How does a small protein grip a surface where greasy side chains, charged groups and the exposed backbone of a chain end all lie close together? That was the problem posed by this site on a DUF86 domain-containing protein from the Terrabacteria group.

The target's sequence was: MAKLINIFLDEILTTIRKISELLKDKTLDDFKSNYHVVENVIKYLNIISEAARHVPDEVKQEFNGIPWEELINLRNIENNPEHLNLVWNIATNKLTEISAIIEEVLN

The starting minibinder, 73 residues long, was: MSKEEKREKILELLRDIIETGIDLLKYIIKQIEKSINKPKPFDYDSVNYYIEEYLKYVARQLQKIADLIKELQ

Predicted structure:
């Protein structure tokens, strides 16, 4: 069971890196004005949420330094004007912090 | 990275594939055993998700191994 978590952590980390590459050299205004980019970021957030949701509860307790609830709740974000600033902050700041935590777990 | 370090990394990645695969098989066996002795249905969707994620994981690890082998040549 402990080794199995690496499958899901690698998926999450890979997907965070895809988001970072997609947003490379973009401003908040670039992001908000490009429906396609916003849609892809939200798609990636849902992939992260699904991976986190499938981790067994006892494994989440063992690795409680990872913010599992925040990762799972990424599925609640929608592509609408009210969420765009939130999506941008998550994608450019929060996920960077989380990826550092995950990288330490994976070595 | 030295050639020695590259070879050690390849071995690490190979062992990781085996160990995660063993854990996946144990997980699947436990899910089937639970369904035999209890009224809960077998959770096909979760098991399929785990299998699909493992296949993607192995592909990524094998790509890293292939890249390291090229660097040793």
């Amino acid at each position: 069971m402990a080794k199995l978590i690496n499958i899901f952590l690698d998926e999450i980390l890979t997907t965070i890196r895809k988001i970072s590459e997609l947003l490379k050299d973009k401003t908040l205004d670039d992001f908000k004005s490009n429906y396609h980019v916003v849609e892809n970021v939200i798609k990636y957030l849902n992939i992260i949420s699904e991976a986190a949701r499938h981790v067994p509860d006892e494994v989440k307790q063992e690795f409680n330094g990872i913010p599992w609830e925040e990762l799972i709740n990424l599925r609640n974000i929608e592509n609408n004007p009210e969420h765009l600033n939130l999506v941008w902050n998550i994608a450019t700041n929060k996920l960077t912090e989380i990826s550092a935590i995950i990288e330490e777990v994976l070595n | 990275m030295s050639k020695e370090e590259k070879r050690e990394k390849i071995l690490e990645l190979l062992r990781d594939i085996i160990e995660t695969g063993i854990d996946l098989l144990k997980y699947i066996i436990k899910q089937i055993e639970k369904s035999i002795n209890k009224p809960k249905p077998f959770d096909y969707d979760s098991v399929n998700y785990y299998i699909e994620e493992y296949l993607k994981y192995v592909a990524r690890q094998l790509q890293k191994i292939a890249d390291l082998i090229k660097e040793l040549q």

The structures and effects described here were all computed, and none was tested experimentally. Each step edited the template, meaning the best binder so far.

The first step paired P39G with S46L, and the predicted hold on the target tightened. Binder position 39, in a loop, made no lasting contact either way, while position 46, in helix 2, only grazed the target's His54. Elsewhere, the binder's Leu24, Tyr27 and Lys64 gained contacts with the target's Leu4, Pro56 and Asp10, respectively. The benefit may have been indirect, and both edits entered the template.

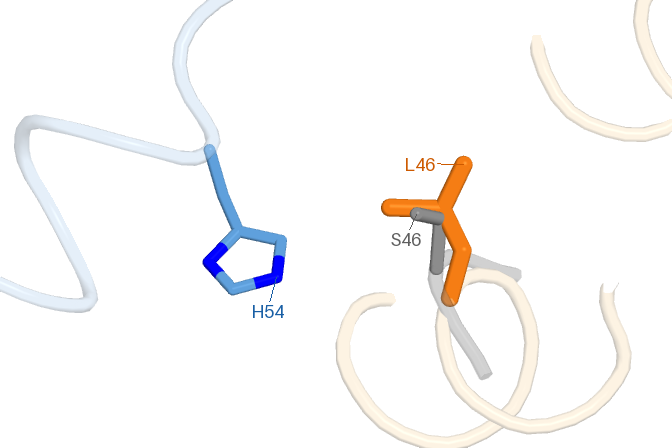
S46L beside the target's His54, with the old side chain gray, the new one orange and the target blue. Here and below, any dashes link polar atoms that lie close in one sampled model; the text follows the consensus of the predictions, so the two can differ.

Next, T20N with E53N strongly disfavored predicted binding. In helix 1, Asn20 still lay against the target's Lys3 and Ile7, while in helix 2, Asn53 traded the target's Glu11 for Phe8. The binder's Asp23 lost hydrogen bonds to the target's backbone, a plausible cost that could not be pinned on either edit.

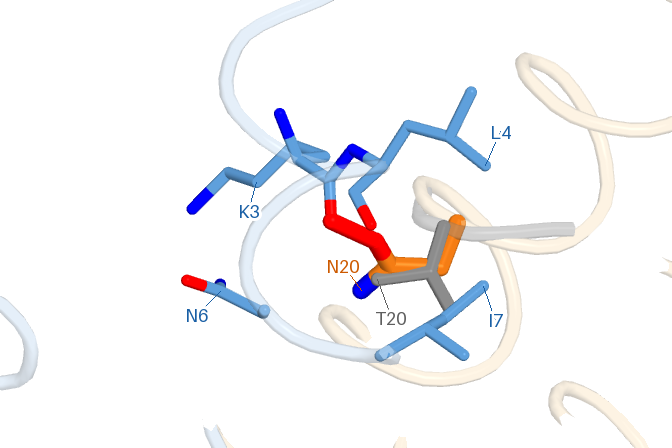
T20N with the target's Lys3, Leu4, Asn6 and Ile7.

After E53R alone, modelled binding was reduced. Arginine replaced a like-charge encounter with the target's Glu11 by a salt bridge, but the binder's Lys56 lost its own bridge to Glu11, and its Gln61 and Lys64 let go of the target's Asp10. Perhaps another cation merely competed for acids that already had partners.

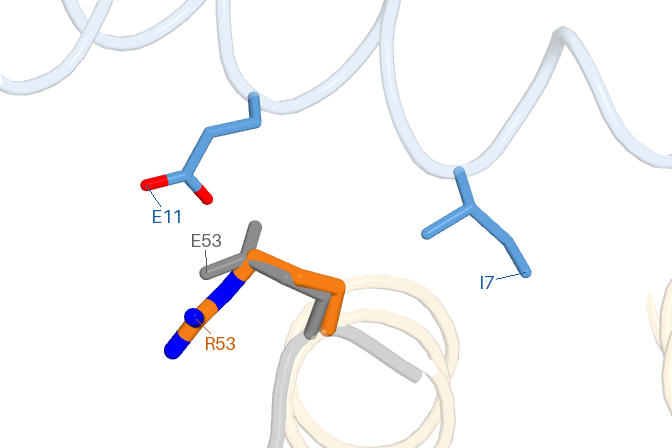
E53R with the target's Ile7 and Glu11.

With E53N and Y57P, predicted affinity sank far below the template's. The binder's Tyr57 had rested on the target's Asn6, Ile7 and Asp10, and the variant could not be placed reliably. Proline removed that ring and probably disturbed helix 2.

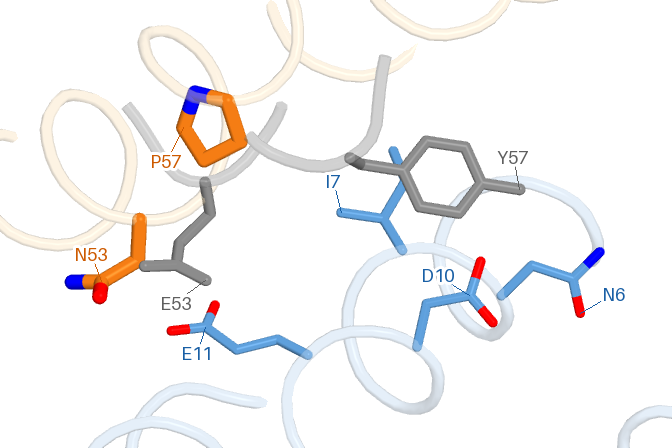
E53N and Y57P with the target's Asn6, Ile7, Asp10 and Glu11.

As for D23L, Y49S and Q61D, the binder was expected to bind far worse. No dependable pose emerged. In the template, Asp23 had hydrogen-bonded to the backbone of the target's Met1, Lys3 and Leu4, which leucine's side chain cannot do. The binder also gave up the Tyr49 ring and put an acid where Gln61 had bonded to the target's Asp10.

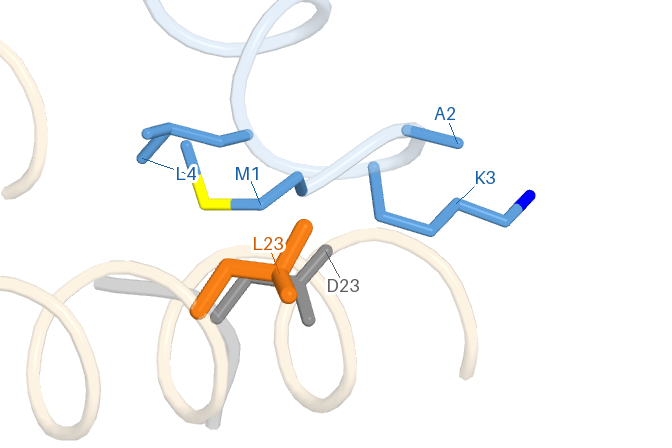
D23L, laid onto the earlier design's pose, with the target's Met1 through Leu4.

The variant carrying E19D, Y49F and R60K was a worse binder than the template in the model. The shorter Asp19 lost the salt bridge to the target's Lys3. Phe49 kept the ring's packing but lacked the hydroxyl that had bonded to the backbone of the target's Ala51, while Lys60 still bridged the target's Asp10 and Glu11. Several small losses may have added up.

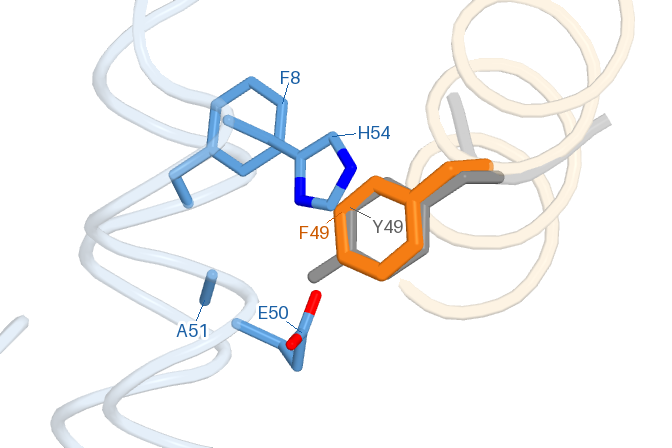
Y49F with the target's Phe8, Glu50, Ala51 and His54.

Then came K30M with Y57R, and the computed hold was much looser. The binder's Lys30 had only brushed the target's Glu58, so losing the broadly packed Tyr57 seemed the likelier cause, though there was no trustworthy pose to check.

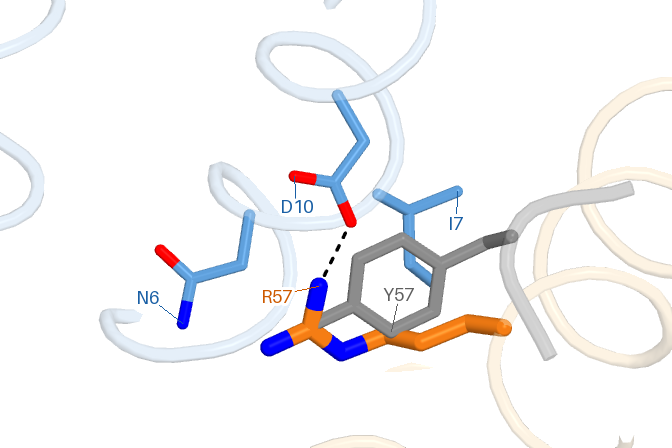
Y57R with the target's Asn6, Ile7 and Asp10.

Together, E19P, Y54R and K56R heavily disfavored binding in the prediction. The original residues had met the target's Lys3, Ile7 and Glu11, respectively, and the variant's placement was uncertain. A proline within helix 1, or a charge facing the nonpolar Ile7, could each have been costly.

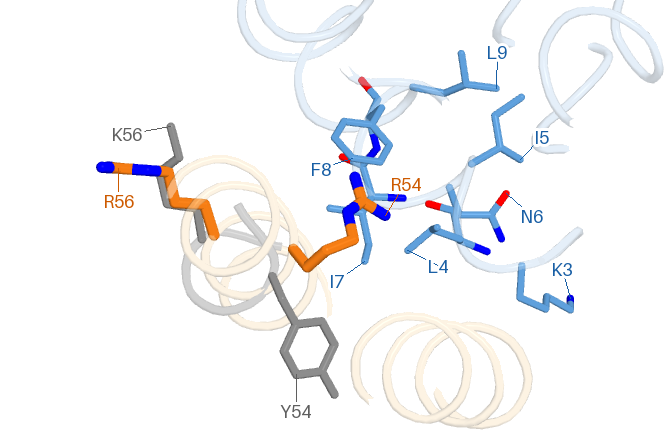
Y54R and K56R, laid onto the earlier design's pose, with the target's Lys3 through Leu9.

Predicted binding after Y49Q was sharply reduced. The tyrosine had covered the target's Phe8, Glu50 and His54 while bonding to the Ala51 backbone. Glutamine reached only His54, although it found a backbone hydrogen bond there. This single edit suggested that a hydrogen bond could not stand in for a broad aromatic face.

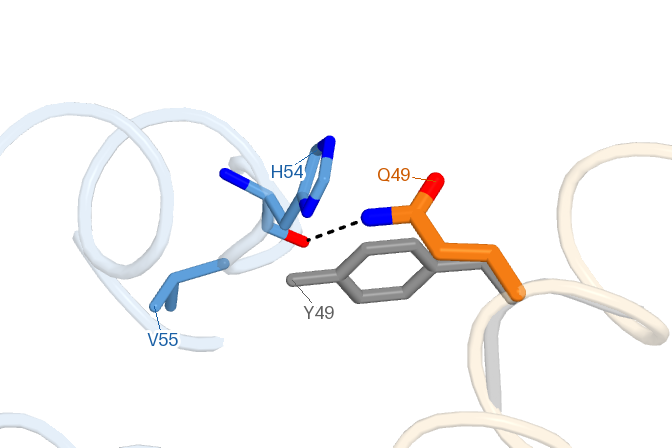
Y49Q, with the old binder laid onto the new pose, beside the target's His54 and Val55.

The computed affinity of the K56R and Y57M variant fell far below the template's. It had no convincing pose. Arginine preserved the charge that had paired with the target's Glu11, so suspicion fell on flexible methionine replacing the flat Tyr57, though neither edit was tried alone.

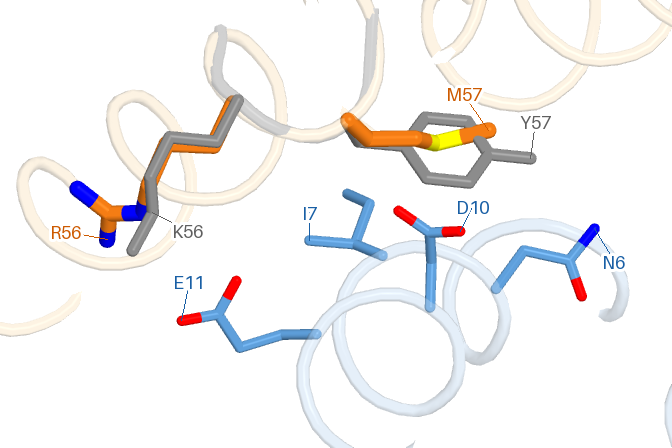
Y57M and K56R with the target's Asn6, Ile7, Asp10 and Glu11.

With D23E, R60M and K64R, the binder ended up binding much worse in the model. Glu23 still bonded to the target's amino-terminal backbone. Met60, however, gave up the salt bridges to the target's Asp10 and Glu11, and Arg64, while bridging Asp10, came near the target's Arg17. Lost attraction and new repulsion probably both mattered.

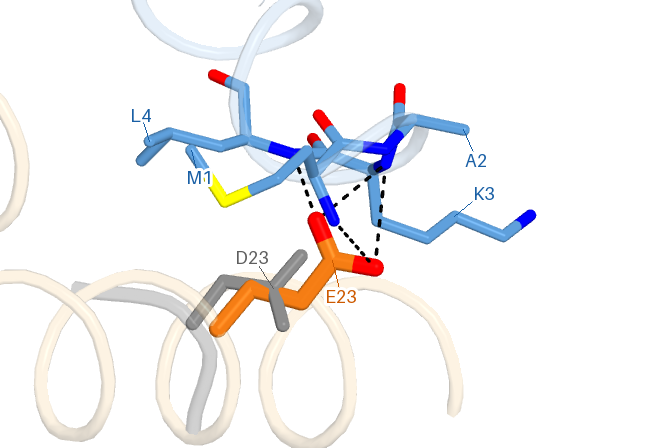
D23E with the target's Met1, Ala2, Lys3 and Leu4.

The E19Q and Y49K variant was predicted to be a far worse binder than the template. Neutral Gln19 touched the target's Lys3 without a salt bridge, and Lys49 retained only the target's His54. As with glutamine at position 49, a flexible polar chain covered less than the ring had.

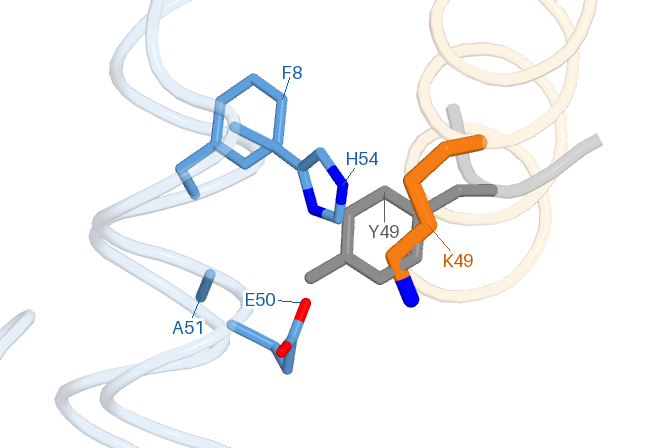
Y49K with the target's Phe8, Glu50, Ala51 and His54.

The next step was D23I, which greatly loosened the modelled hold. Isoleucine sat against the target's Lys3 and Leu4 but made none of aspartate's hydrogen bonds, and the binder's Leu24 and Tyr27 slipped off Leu4. The start of a helix exposes backbone NH groups, and a carboxylate apparently suited them far better than a hydrocarbon.

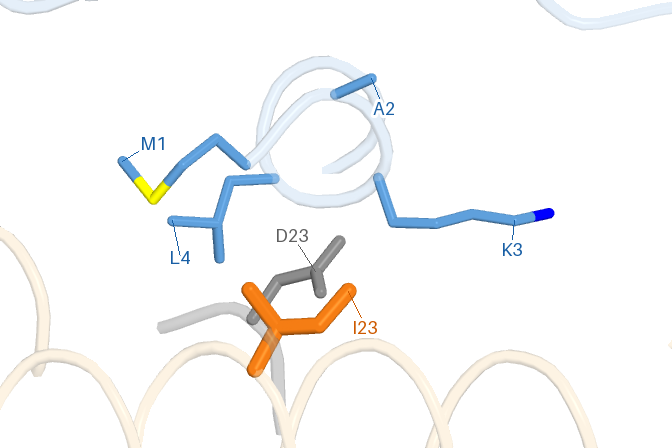
D23I with the target's Met1 through Leu4.

Combining K30M with R60K disfavored predicted binding. Met30 had no persistent partner. Lys60 bridged the target's Asp10 and hydrogen-bonded to Thr14, but this time missed Glu11. Both variants with Lys60 fared worse, hinting that arginine's wider charged group fitted better, though neither isolated the edit.

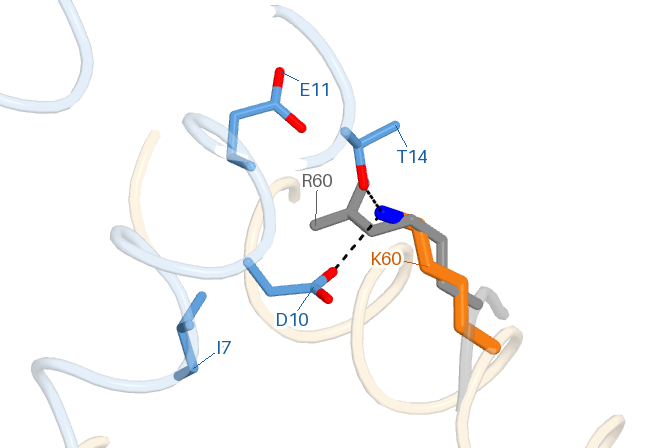
R60K with the target's Ile7, Asp10, Glu11 and Thr14.

After E19K, computed binding was reduced. Lysine still lay against the target's Lys3, but the salt bridge was gone, suggesting that the negative charge at binder position 19 had been useful.

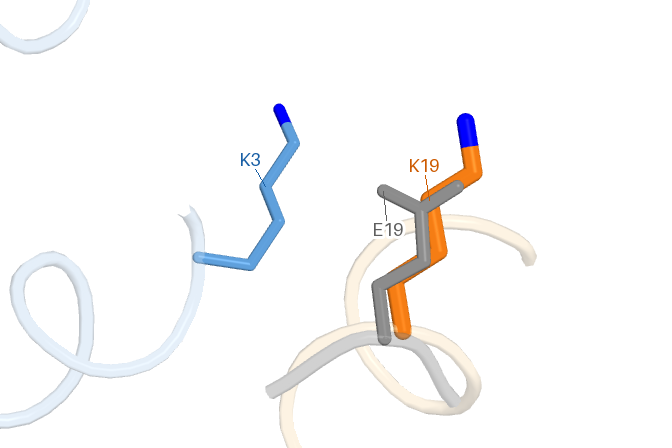
E19K beside the target's Lys3.

With E53L, predicted affinity rose above the template's. Leucine removed the acid beside the target's Glu11 and nestled against Ile7, Phe8 and Glu11. The binder's Thr20 and Asp23 gained hydrogen bonds, although its Tyr49 left Phe8. Since arginine had brought the same bonds and fared worse, the likely advantage was an uncharged, hydrophobic fit. This edit joined the template.

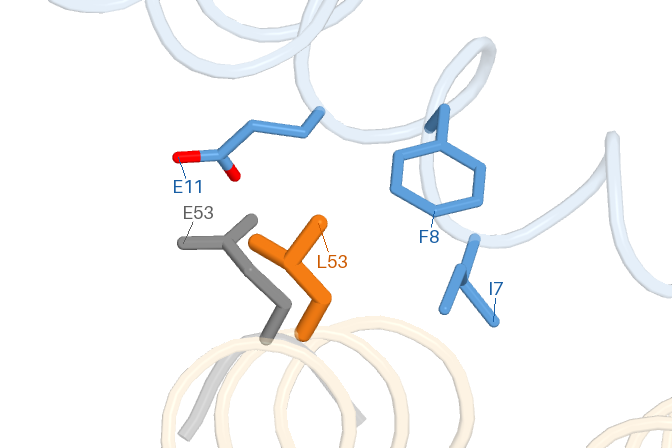
E53L with the target's Ile7, Phe8 and Glu11.

As for E19L, D23V and R60M, expected binding became far worse. No reliable pose remained. Nonpolar side chains had replaced the partners of the target's Lys3, its amino-terminal backbone, and its Asp10 and Glu11, presumably stripping away too many polar anchors.

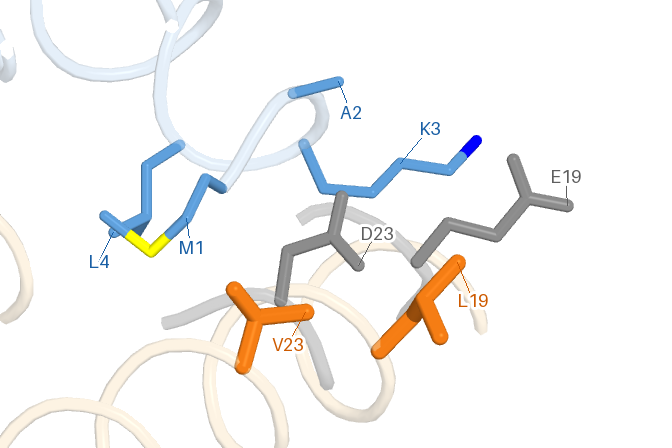
D23V and E19L with the target's Met1 through Leu4.

The variant with E8K, L11I and Q31L was a better binder than the template in the prediction. None of these helix 1 positions touched the target consistently, before or after. Elsewhere, the binder's Lys30 gained a salt bridge to the target's Glu58, while its Asp23 lost a bond to the target's Leu4 backbone. The contacts did not clearly explain the gain, and all three edits were kept.

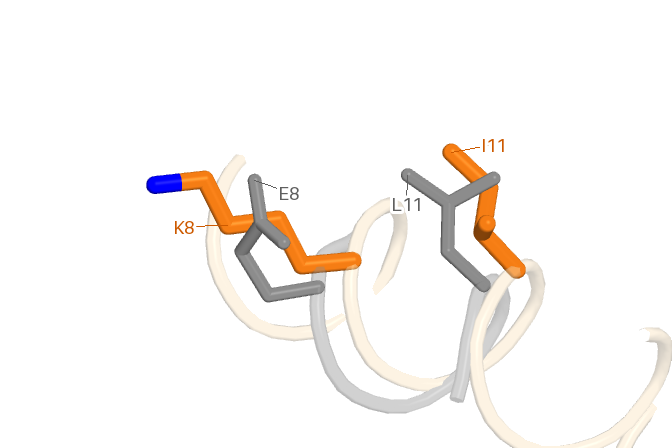
E8K and L11I, with no target residue close enough to be drawn.

That made the best design overall, carrying E8K, L11I, Q31L, P39G, S46L and E53L. It had a confidently modelled interface and was predicted to bind far better than the start.

Its sequence was: MSKEEKRKKIIELLRDIIETGIDLLKYIIKLIEKSINKGKPFDYDLVNYYIELYLKYVARQLQKIADLIKELQ

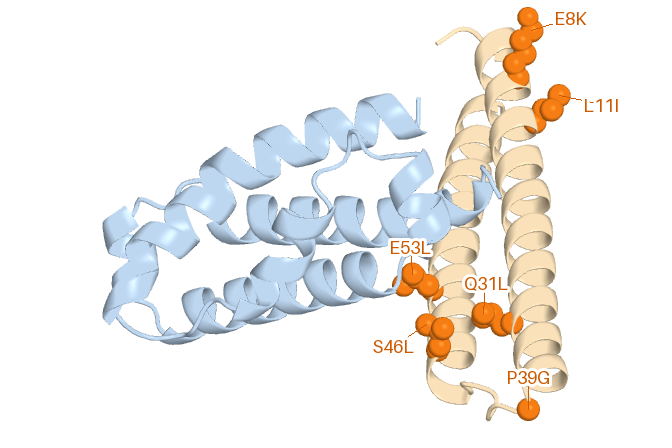
The final complex, with the target pale blue, the binder pale orange and the side chains that differ from the start as orange spheres.

So what did this target want? On the binder's helix 1, the predictions favored Asp23 to cap the target's amino-terminal backbone, with Thr20 bonding alongside, and Glu19 to pair with the target's Lys3. On helix 2, they favored an aromatic Tyr49 against the target's Glu50 and His54, and a hydrophobic Leu53 over the target's Ile7 and Phe8. Combined edits pointed, less directly, to keeping the Tyr54 and Tyr57 rings around the target's Ile7, and Arg60 across the target's Asp10 and Glu11. The predictions disfavored a charge at binder position 53, a cation at 19, flexible chains in place of the tyrosines, greasy replacements for the polar anchors and, probably, proline within either helix.